Client: The target is a YdeI/OmpD-associated family protein from Rhodobacterales: MTDWVTFDGQIEPLVWGDKTYTILRLPREVEEALLAQGARRVEGEFGDHPVNLAITRAPPVDGAFLYAGRSLMDRTGLEPGEIFEVRLRPAPSDAVETPDDLEVALAAAGLSGKWEAMTAGRRRGMIYKVDSAKSETTRLRRIAALVTEVAGT

The starting nanobody is: QVQLQESGGGLVQAGGSLRLSCAASGGTSSIDRMGWFRQAPGKEREFVAASRVDVGNPYYADSVRGRFTISRDNAKNTVYLEMNSLKPEDTAVYYCAAAPAVGTIINRPESYEFWGQGTQVTVSS

The two are predicted to dock like this:
């Protein structure tokens, strides 16, 4: 079982040589928690946007970081200097463990086939939104939203 | 409805310290984050510090990092801002703010749904 690691982060420039990259630095405690779970790659969210990124090190950076390049920023709408919640876990195997209550809801809506046809990364991102709920009321609302989104695919 | 009440503002000499408090009441179980903003005359409201309710992870504006500490007493649903080594440029009305869950940009006032009335902090040179 992998545990989620949650922290506040931002995308920031990294000047290295004649190029500028955009990165998200992992705080030391976050890096240690992810490495204790054997992570080389992580999945989760920047804000409410799904990500799947490699844990990276480079000489000019003290500690680990994630690249957050132009493609990621365009897809998420996040900009450097904005501070947002980051939730990460080790990127698991191709198998996706769907929570029982979500699986029941999908089956009741006739959507089990559409669900299984989605990519593993997409399914993990949607499961994360359900599992990150801080109350049962919020969890049920996110399950309903997830079912609606799957129906539209 | 969540209500926020600040206290602890006042007049202090440069180099001094103050501790602000913000007590939360009402449906506080829905709050994920509490923080502090400030507004000086003629300037826009700016981010000072914020912390998650459940895990604490504080975040500070660069202008206050190392001088201010945000902390929380969960039993009292109260967040504190301990301000040390105060400078005249810290003079402002300080506002407590709270946000419910999900996807918020921490350093923008628009991300916070609930606000206190503000408390004046004046730092004399």
């Amino acid at each position: 079982m992998t545990d989620w690691v949650t922290f506040d982060g931002q995308i920031e420039p990294l000047v290295w040589g004649d190029k500028t990259y955009t990165i998200l630095r992992l705080p030391r405690e976050v890096e240690e928690a992810l490495l204790a779970q054997g992570a080389r790659r992580v999945e989760g969210e920047f804000g409410d946007h799904p990500v799947n990124l490699a844990i990276t090190r480079a000489p000019p950076v003290d500690g680990a970081f994630l690249y957050a390049g132009r493609s990621l920023m365009d897809r998420t709408g996040l900009e450097p200097g904005e501070i947002f919640e980051v939730r990460l876990r080790p990127a698991p195997s191709d198998a996706v463990e769907t929570p029982d209550d979500l699986e029941v809801a999908l089956a009741a809506a006739g959507l089990s086939g559409k669900w299984e046809a989605m990519t593993a990364g997409r399914r993990r991102g949607m499961i994360y939104k359900v599992d990150s709920a801080k109350s049962e009321t919020t969890r049920l609302r996110r399950i309903a939203a997830l079912v609606t989104e799957v129906a539209g695919t | 409805q969540v209500q926020l009440q600040e206290s602890g503002g006042g007049l202090v000499q440069a180099g001094g310290s103050l501790r602000l408090s913000c007590a939360a009441s009402g449906g506080t179980s829905s709050i994920d984050r509490m923080g502090w903003f400030r507004q000086a005359p003629g300037k826009e409201r700016e981010f000072v510090a914020a912390s998650r309710v459940d895990v604490g992870n504080p975040y500070y504006a660069d202008s206050v990092r190392g001088r201010f500490t945000i902390s929380r007493d969960n039993a009292k649903n109260t967040v504190y801002l301990e301000m040390n080594s105060l400078k005249p440029e810290d003079t402002a009305v300080y506002y407590c703010a709270a946000a419910p869950a999900v996807g918020t940009i921490i350093n923008r006032p628009e991300s916070y749904e609930f606000w206190g009335q503000g408390t004046q902090v004046t730092v004399s040179s």

Where does it sit?

Consultant: On target strand residues T6, D8, F84 and E85 and the adjoining loop. Numbering each chain sequentially, binder R33 and R52 form salt bridges to the acidic strand residues, while CDR3 runs along target G81 to F84. Every structure and binding effect here is computed, not measured. Each mutant is compared with the reference, the best design so far.

Client: What about R to N at position 52, T to K at 104 and I to L at 106? R52 bridges to target D8 and E85, T104 grazes I83 to E85, and I106 packs on D8, I83 and F84.

Consultant: The predicted effect is neutral, so the reference stays. The mutant cannot be placed reliably, leaving its contacts unknown.

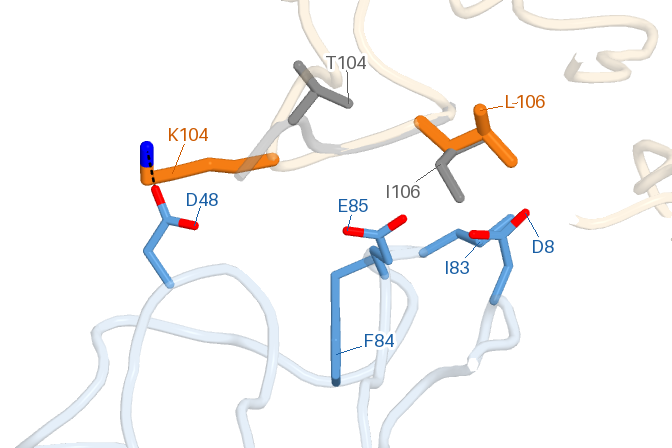
I106L and T104K near target D8, D48 and I83 to E85, with old side chains gray, new ones orange and target residues blue. These views use one predicted model apiece and draw its polar contacts as dashes; the text goes by what most predictions agree on, which may be fewer bonds.

Client: And D to Y at position 54 with Y to K at 59, in CDR2? D54 has no steady contact, while Y59 packs on target D8 and I83 and hydrogen-bonds to Q10.

Consultant: This is expected to be a weaker binder, and its pose is uncertain. Lysine may cover the nonpolar I83 poorly, though neither mutation is isolated.

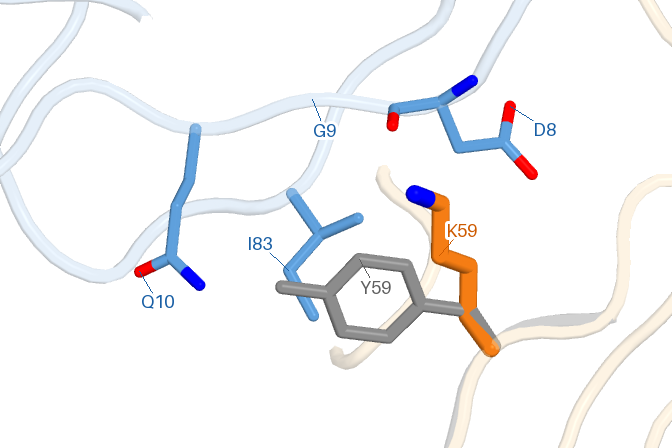
Y59K overlaid on the reference pose, near target D8, G9, Q10 and I83.

Client: What of T to I at position 104 alone, where CDR3 brushes target I83 to E85?

Consultant: The predicted effect is positive, making this the reference. The contacts don't explain it: I104 still only brushes those residues, while binder R52 loses target D8 and binder I106 loses F84. Isoleucine may favor an extended backbone here.

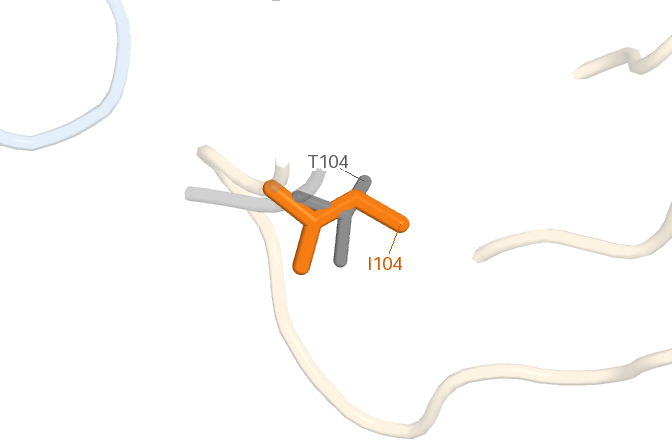
T104I, with no target residue close enough to draw.

Client: Suppose we change R to K at position 52, which bridges to target E85, and I to V at the lightly touching 104?

Consultant: Predicted binding is about the same, and the reference stands. K52 keeps the bridge and packs on E85, V104 remains peripheral, and binder I106 regains target F84. Preserving charge and branching probably makes the pair tolerable.

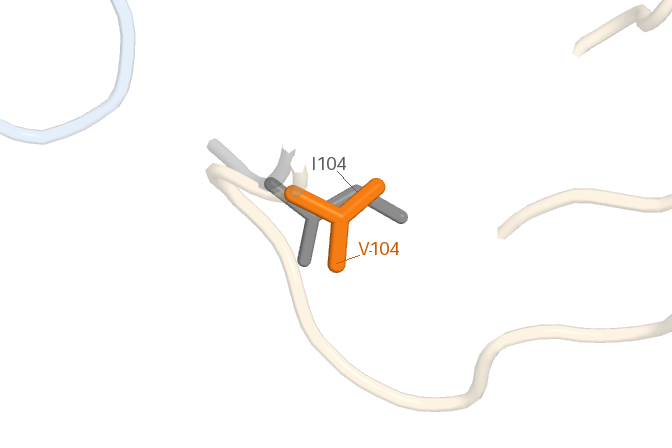
I104V, with no target residue close enough to draw.

Client: How about V to P at position 102, which just reaches target E85?

Consultant: No real change is predicted, so it isn't kept. Proline touches E85 just as lightly, suggesting this side chain contributes little.

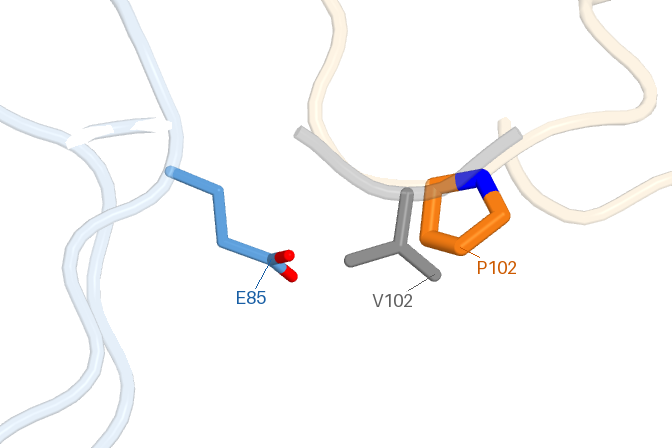
V102P beside target E85.

Client: Take R to A at position 33, G to Y at 103 and I to L at 105. R33 now bridges to target D8 and E85, G103 skims D48, and I105 packs on E82.

Consultant: The predicted effect is strongly negative, and no dependable pose emerges. Alanine cannot form salt bridges and tyrosine may crowd the target loop, but the causes can't be separated.

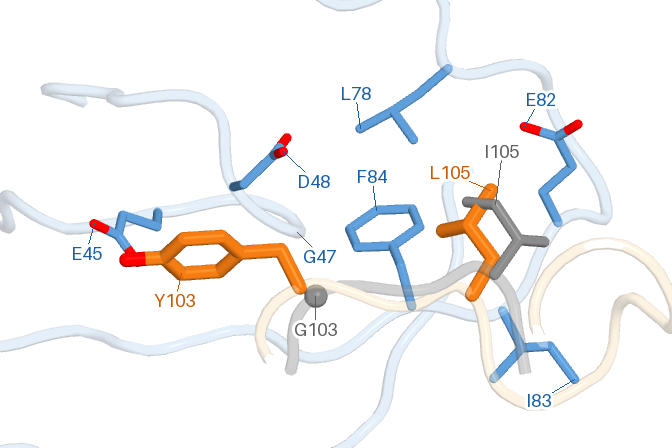
I105L and G103Y overlaid on the reference pose, near target G47, D48, L78 and E82 to F84.

Client: What about D to N at position 32, in CDR1, and N to S at 57? D32 has no steady contact, and N57 grazes target T6 and D8.

Consultant: We expect a stronger binder, and it becomes the reference. N32 remains out of contact and S57 grazes only D8, but binder G103 gains a backbone hydrogen bond to target E85, and binder I105 reaches L78. Removing a negative charge may help against this acidic site.

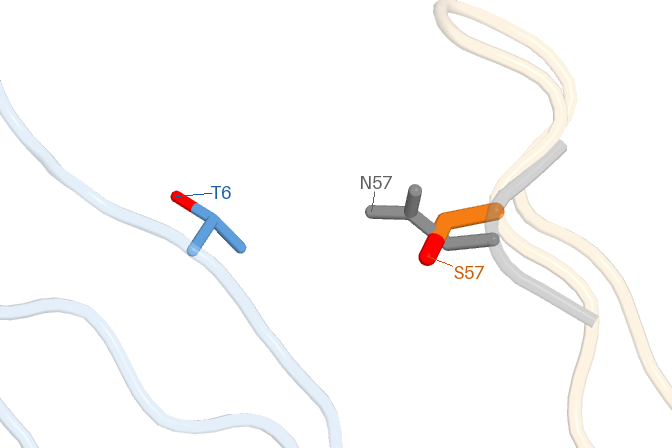
N57S beside target T6.

Client: And Y to R at position 59 with I to L at 105? Y59 rests on target D8 and I83, and I105 on L78 and E82.

Consultant: A much weaker binder is expected, with no reliable placement. Arginine might seem suited to D8, but any such attraction apparently fails to offset the changes in packing.

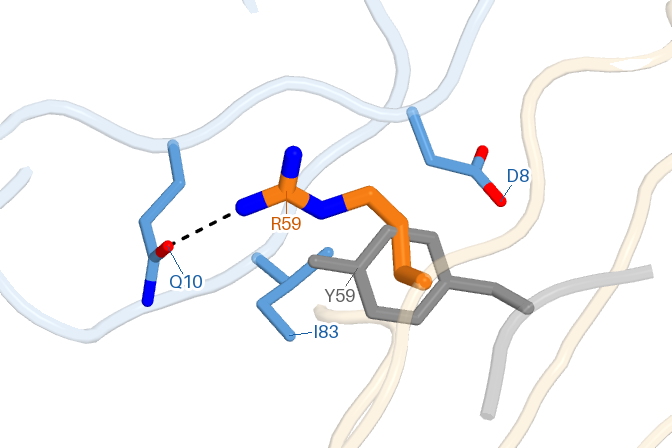
Y59R near target D8, Q10 and I83.

Client: From those same contacts, what about Y to W at position 59, again with I to L at 105?

Consultant: The predicted effect is strongly negative. W59 spreads across target D8, G9, Q10 and I83, while L105 keeps E82 but loses L78. Broader contact need not mean better fit. Leucine at 105 recurs in these large setbacks, making it a suspect, though it never appears alone.

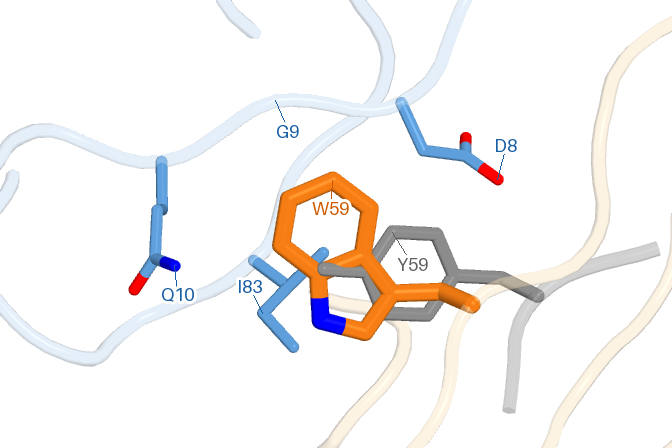
Y59W near target D8, G9, Q10 and I83.

Client: Consider Y to L at position 59 and I to L at 106. Both pack on target D8 and I83, and I106 also pairs its backbone with I83.

Consultant: This mutant is expected to bind far more weakly, and its position is unresolved. Leucine branches farther from the backbone than isoleucine, which may alter packing. Yet L106 also appeared in a neutral mutant, so it can't simply take the blame.

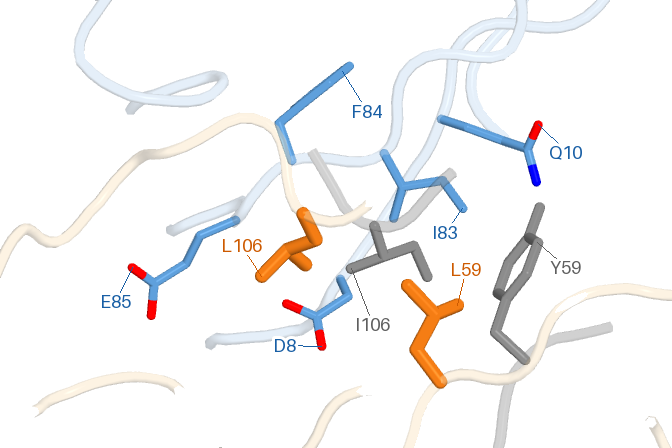
I106L and Y59L near target D8, Q10 and I83 to E85.

Client: What of Y to I at position 59, over target D8 and I83, with I to V at 105, over L78 and E82?

Consultant: Here the predicted effect is positive, and both carry forward. I59 packs only on I83, and V105 only on E82. Meanwhile binder I104 gains packing on target E85, and binder I106 on F84 and E85. These compact side chains, branched at the beta carbon, may together let CDR3 settle closer.

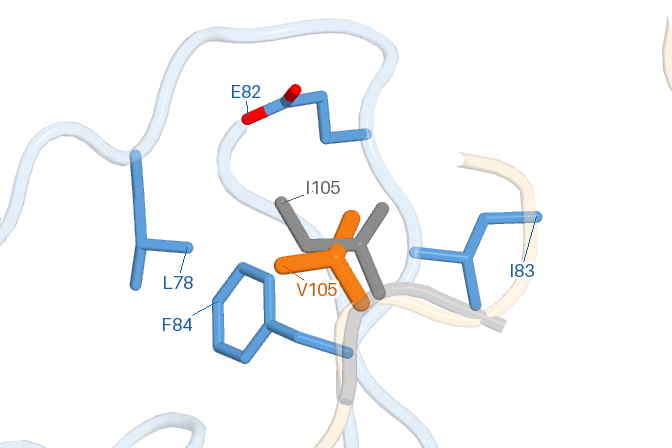
I105V near target L78 and E82 to F84.

Client: And G to P at position 103 with I to F at 104? G103's backbone hydrogen-bonds to target D48 and E85, while I104 packs on E85 and pairs with its backbone.

Consultant: The expected result is a much weaker binder. P103 has no steady contact, and F104 packs on D48 instead. Binder R33 and I106 lose target E85, although binder R52 gains a bridge to it. Proline lacks a backbone NH, which plausibly disrupts the hydrogen bonding, and phenylalanine's bulk may contribute.

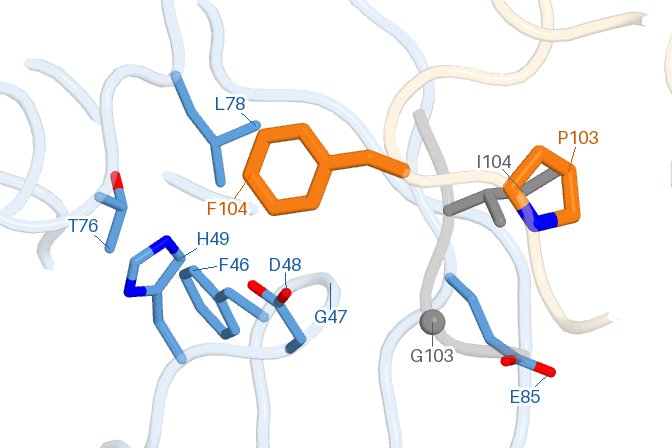
I104F and G103P near target F46 to H49, T76, L78 and E85.

Client: What about A to T at position 99 and P to A at 100? Neither CDR3 residue steadily touches the target.

Consultant: The predicted effect is positive, giving a new reference. Neither replacement makes steady contact, so the interface offers no explanation. Removing proline might let the loop relax.

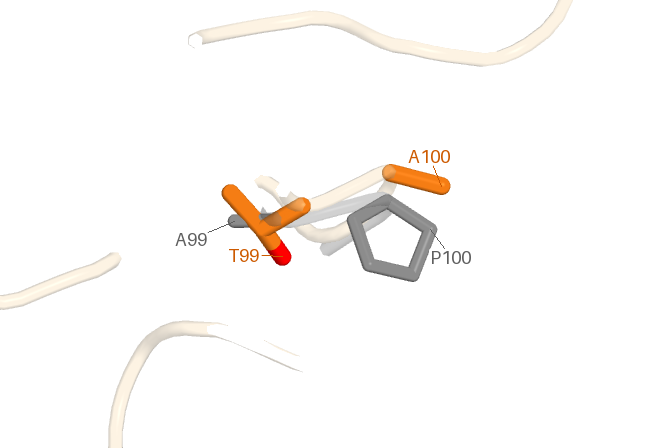
A99T and P100A, with no target residue close enough to draw.

Client: Take T to I at position 28, G to D at 56 and A to R at 101, one in each CDR and all without steady target contact.

Consultant: This is expected to be a stronger binder, so all three are kept. They remain out of contact, and no single mutation can be credited. Any benefit is presumably indirect, perhaps through loop shape.

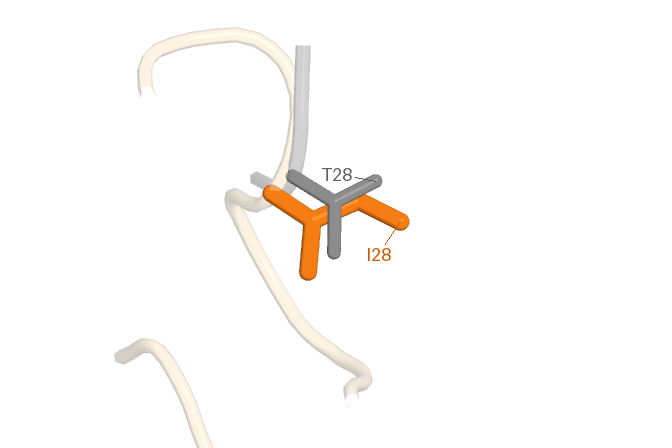
T28I, with no target residue close enough to draw.

Client: How about S to K at position 57, G to H at 103 and R to G at 108? S57 grazes target D8, G103 bonds to D48 and E85, and R108 bridges to E82 and hydrogen-bonds to G77's backbone.

Consultant: A large negative effect is predicted. K57 only brushes T6 and D8, and G108 loses contact. H103 packs on G47 and D48 and bonds to E85, but the backbone pairing with D48 disappears. Binder I104 and R33 also lose target E85. Binder R52 picks up E85 and binder I59 reaches D8, apparently too little to repay the lost backbone bonds and arginine anchor.

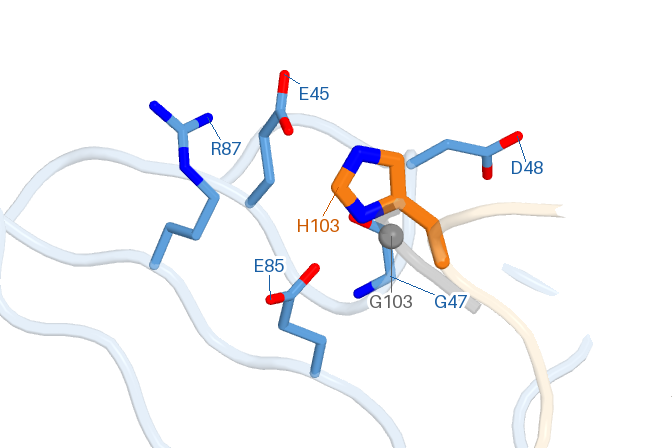
G103H near target E45, G47, D48, E85 and R87.

Client: And I to M at position 106 with R to H at 108? I106 packs on target D8 and I83 to E85 and pairs with I83's backbone, while R108 holds G77 and E82.

Consultant: The predicted effect is strongly negative, with no trustworthy pose. Flexible methionine may pack less snugly, and histidine is shorter than arginine and mostly uncharged, so either could loosen the interface.

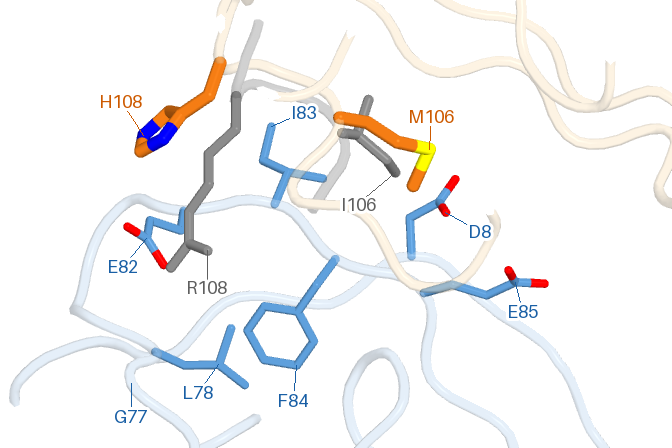
I106M and R108H near target D8, G77, L78 and E82 to E85.

Client: Which design comes out best overall?

Consultant: The reference that gained I28, D56 and R101. It has a confidently modelled interface and is expected to be a much stronger binder than the start. Its sequence is: QVQLQESGGGLVQAGGSLRLSCAASGGISSINRMGWFRQAPGKEREFVAASRVDVDSPIYADSVRGRFTISRDNAKNTVYLEMNSLKPEDTAVYYCAATARVGIVINRPESYEFWGQGTQVTVSS

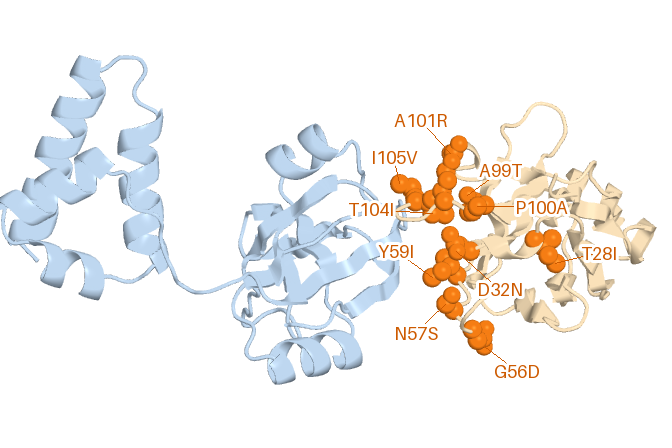
The final complex, with the target pale blue, the binder pale orange and side chains differing from the start as orange spheres.

Client: So what does this target want?

Consultant: The predictions favor CDR3 lying along the target strand, with backbone bonds from binder 103 to target D48, 104 to E85 and 106 to I83. They favor glycine at binder 103 and beta-branched nonpolar side chains after it: isoleucine or perhaps valine at 104, valine at 105 and isoleucine at 106. Binder N107 hydrogen-bonds to the backbone of target G81 and I83, and binder I59 covers I83. Arginines at binder 33 and 108 meet the acidic target residues, the former D8 and E85, the latter E82.

The predictions disfavor mutants that remove those arginines, put proline or bulk at 103, phenylalanine at 104, leucine at 105 or methionine at 106, or place lysine, arginine, tryptophan or leucine at 59. All of these came in combinations, so each individual penalty remains an inference.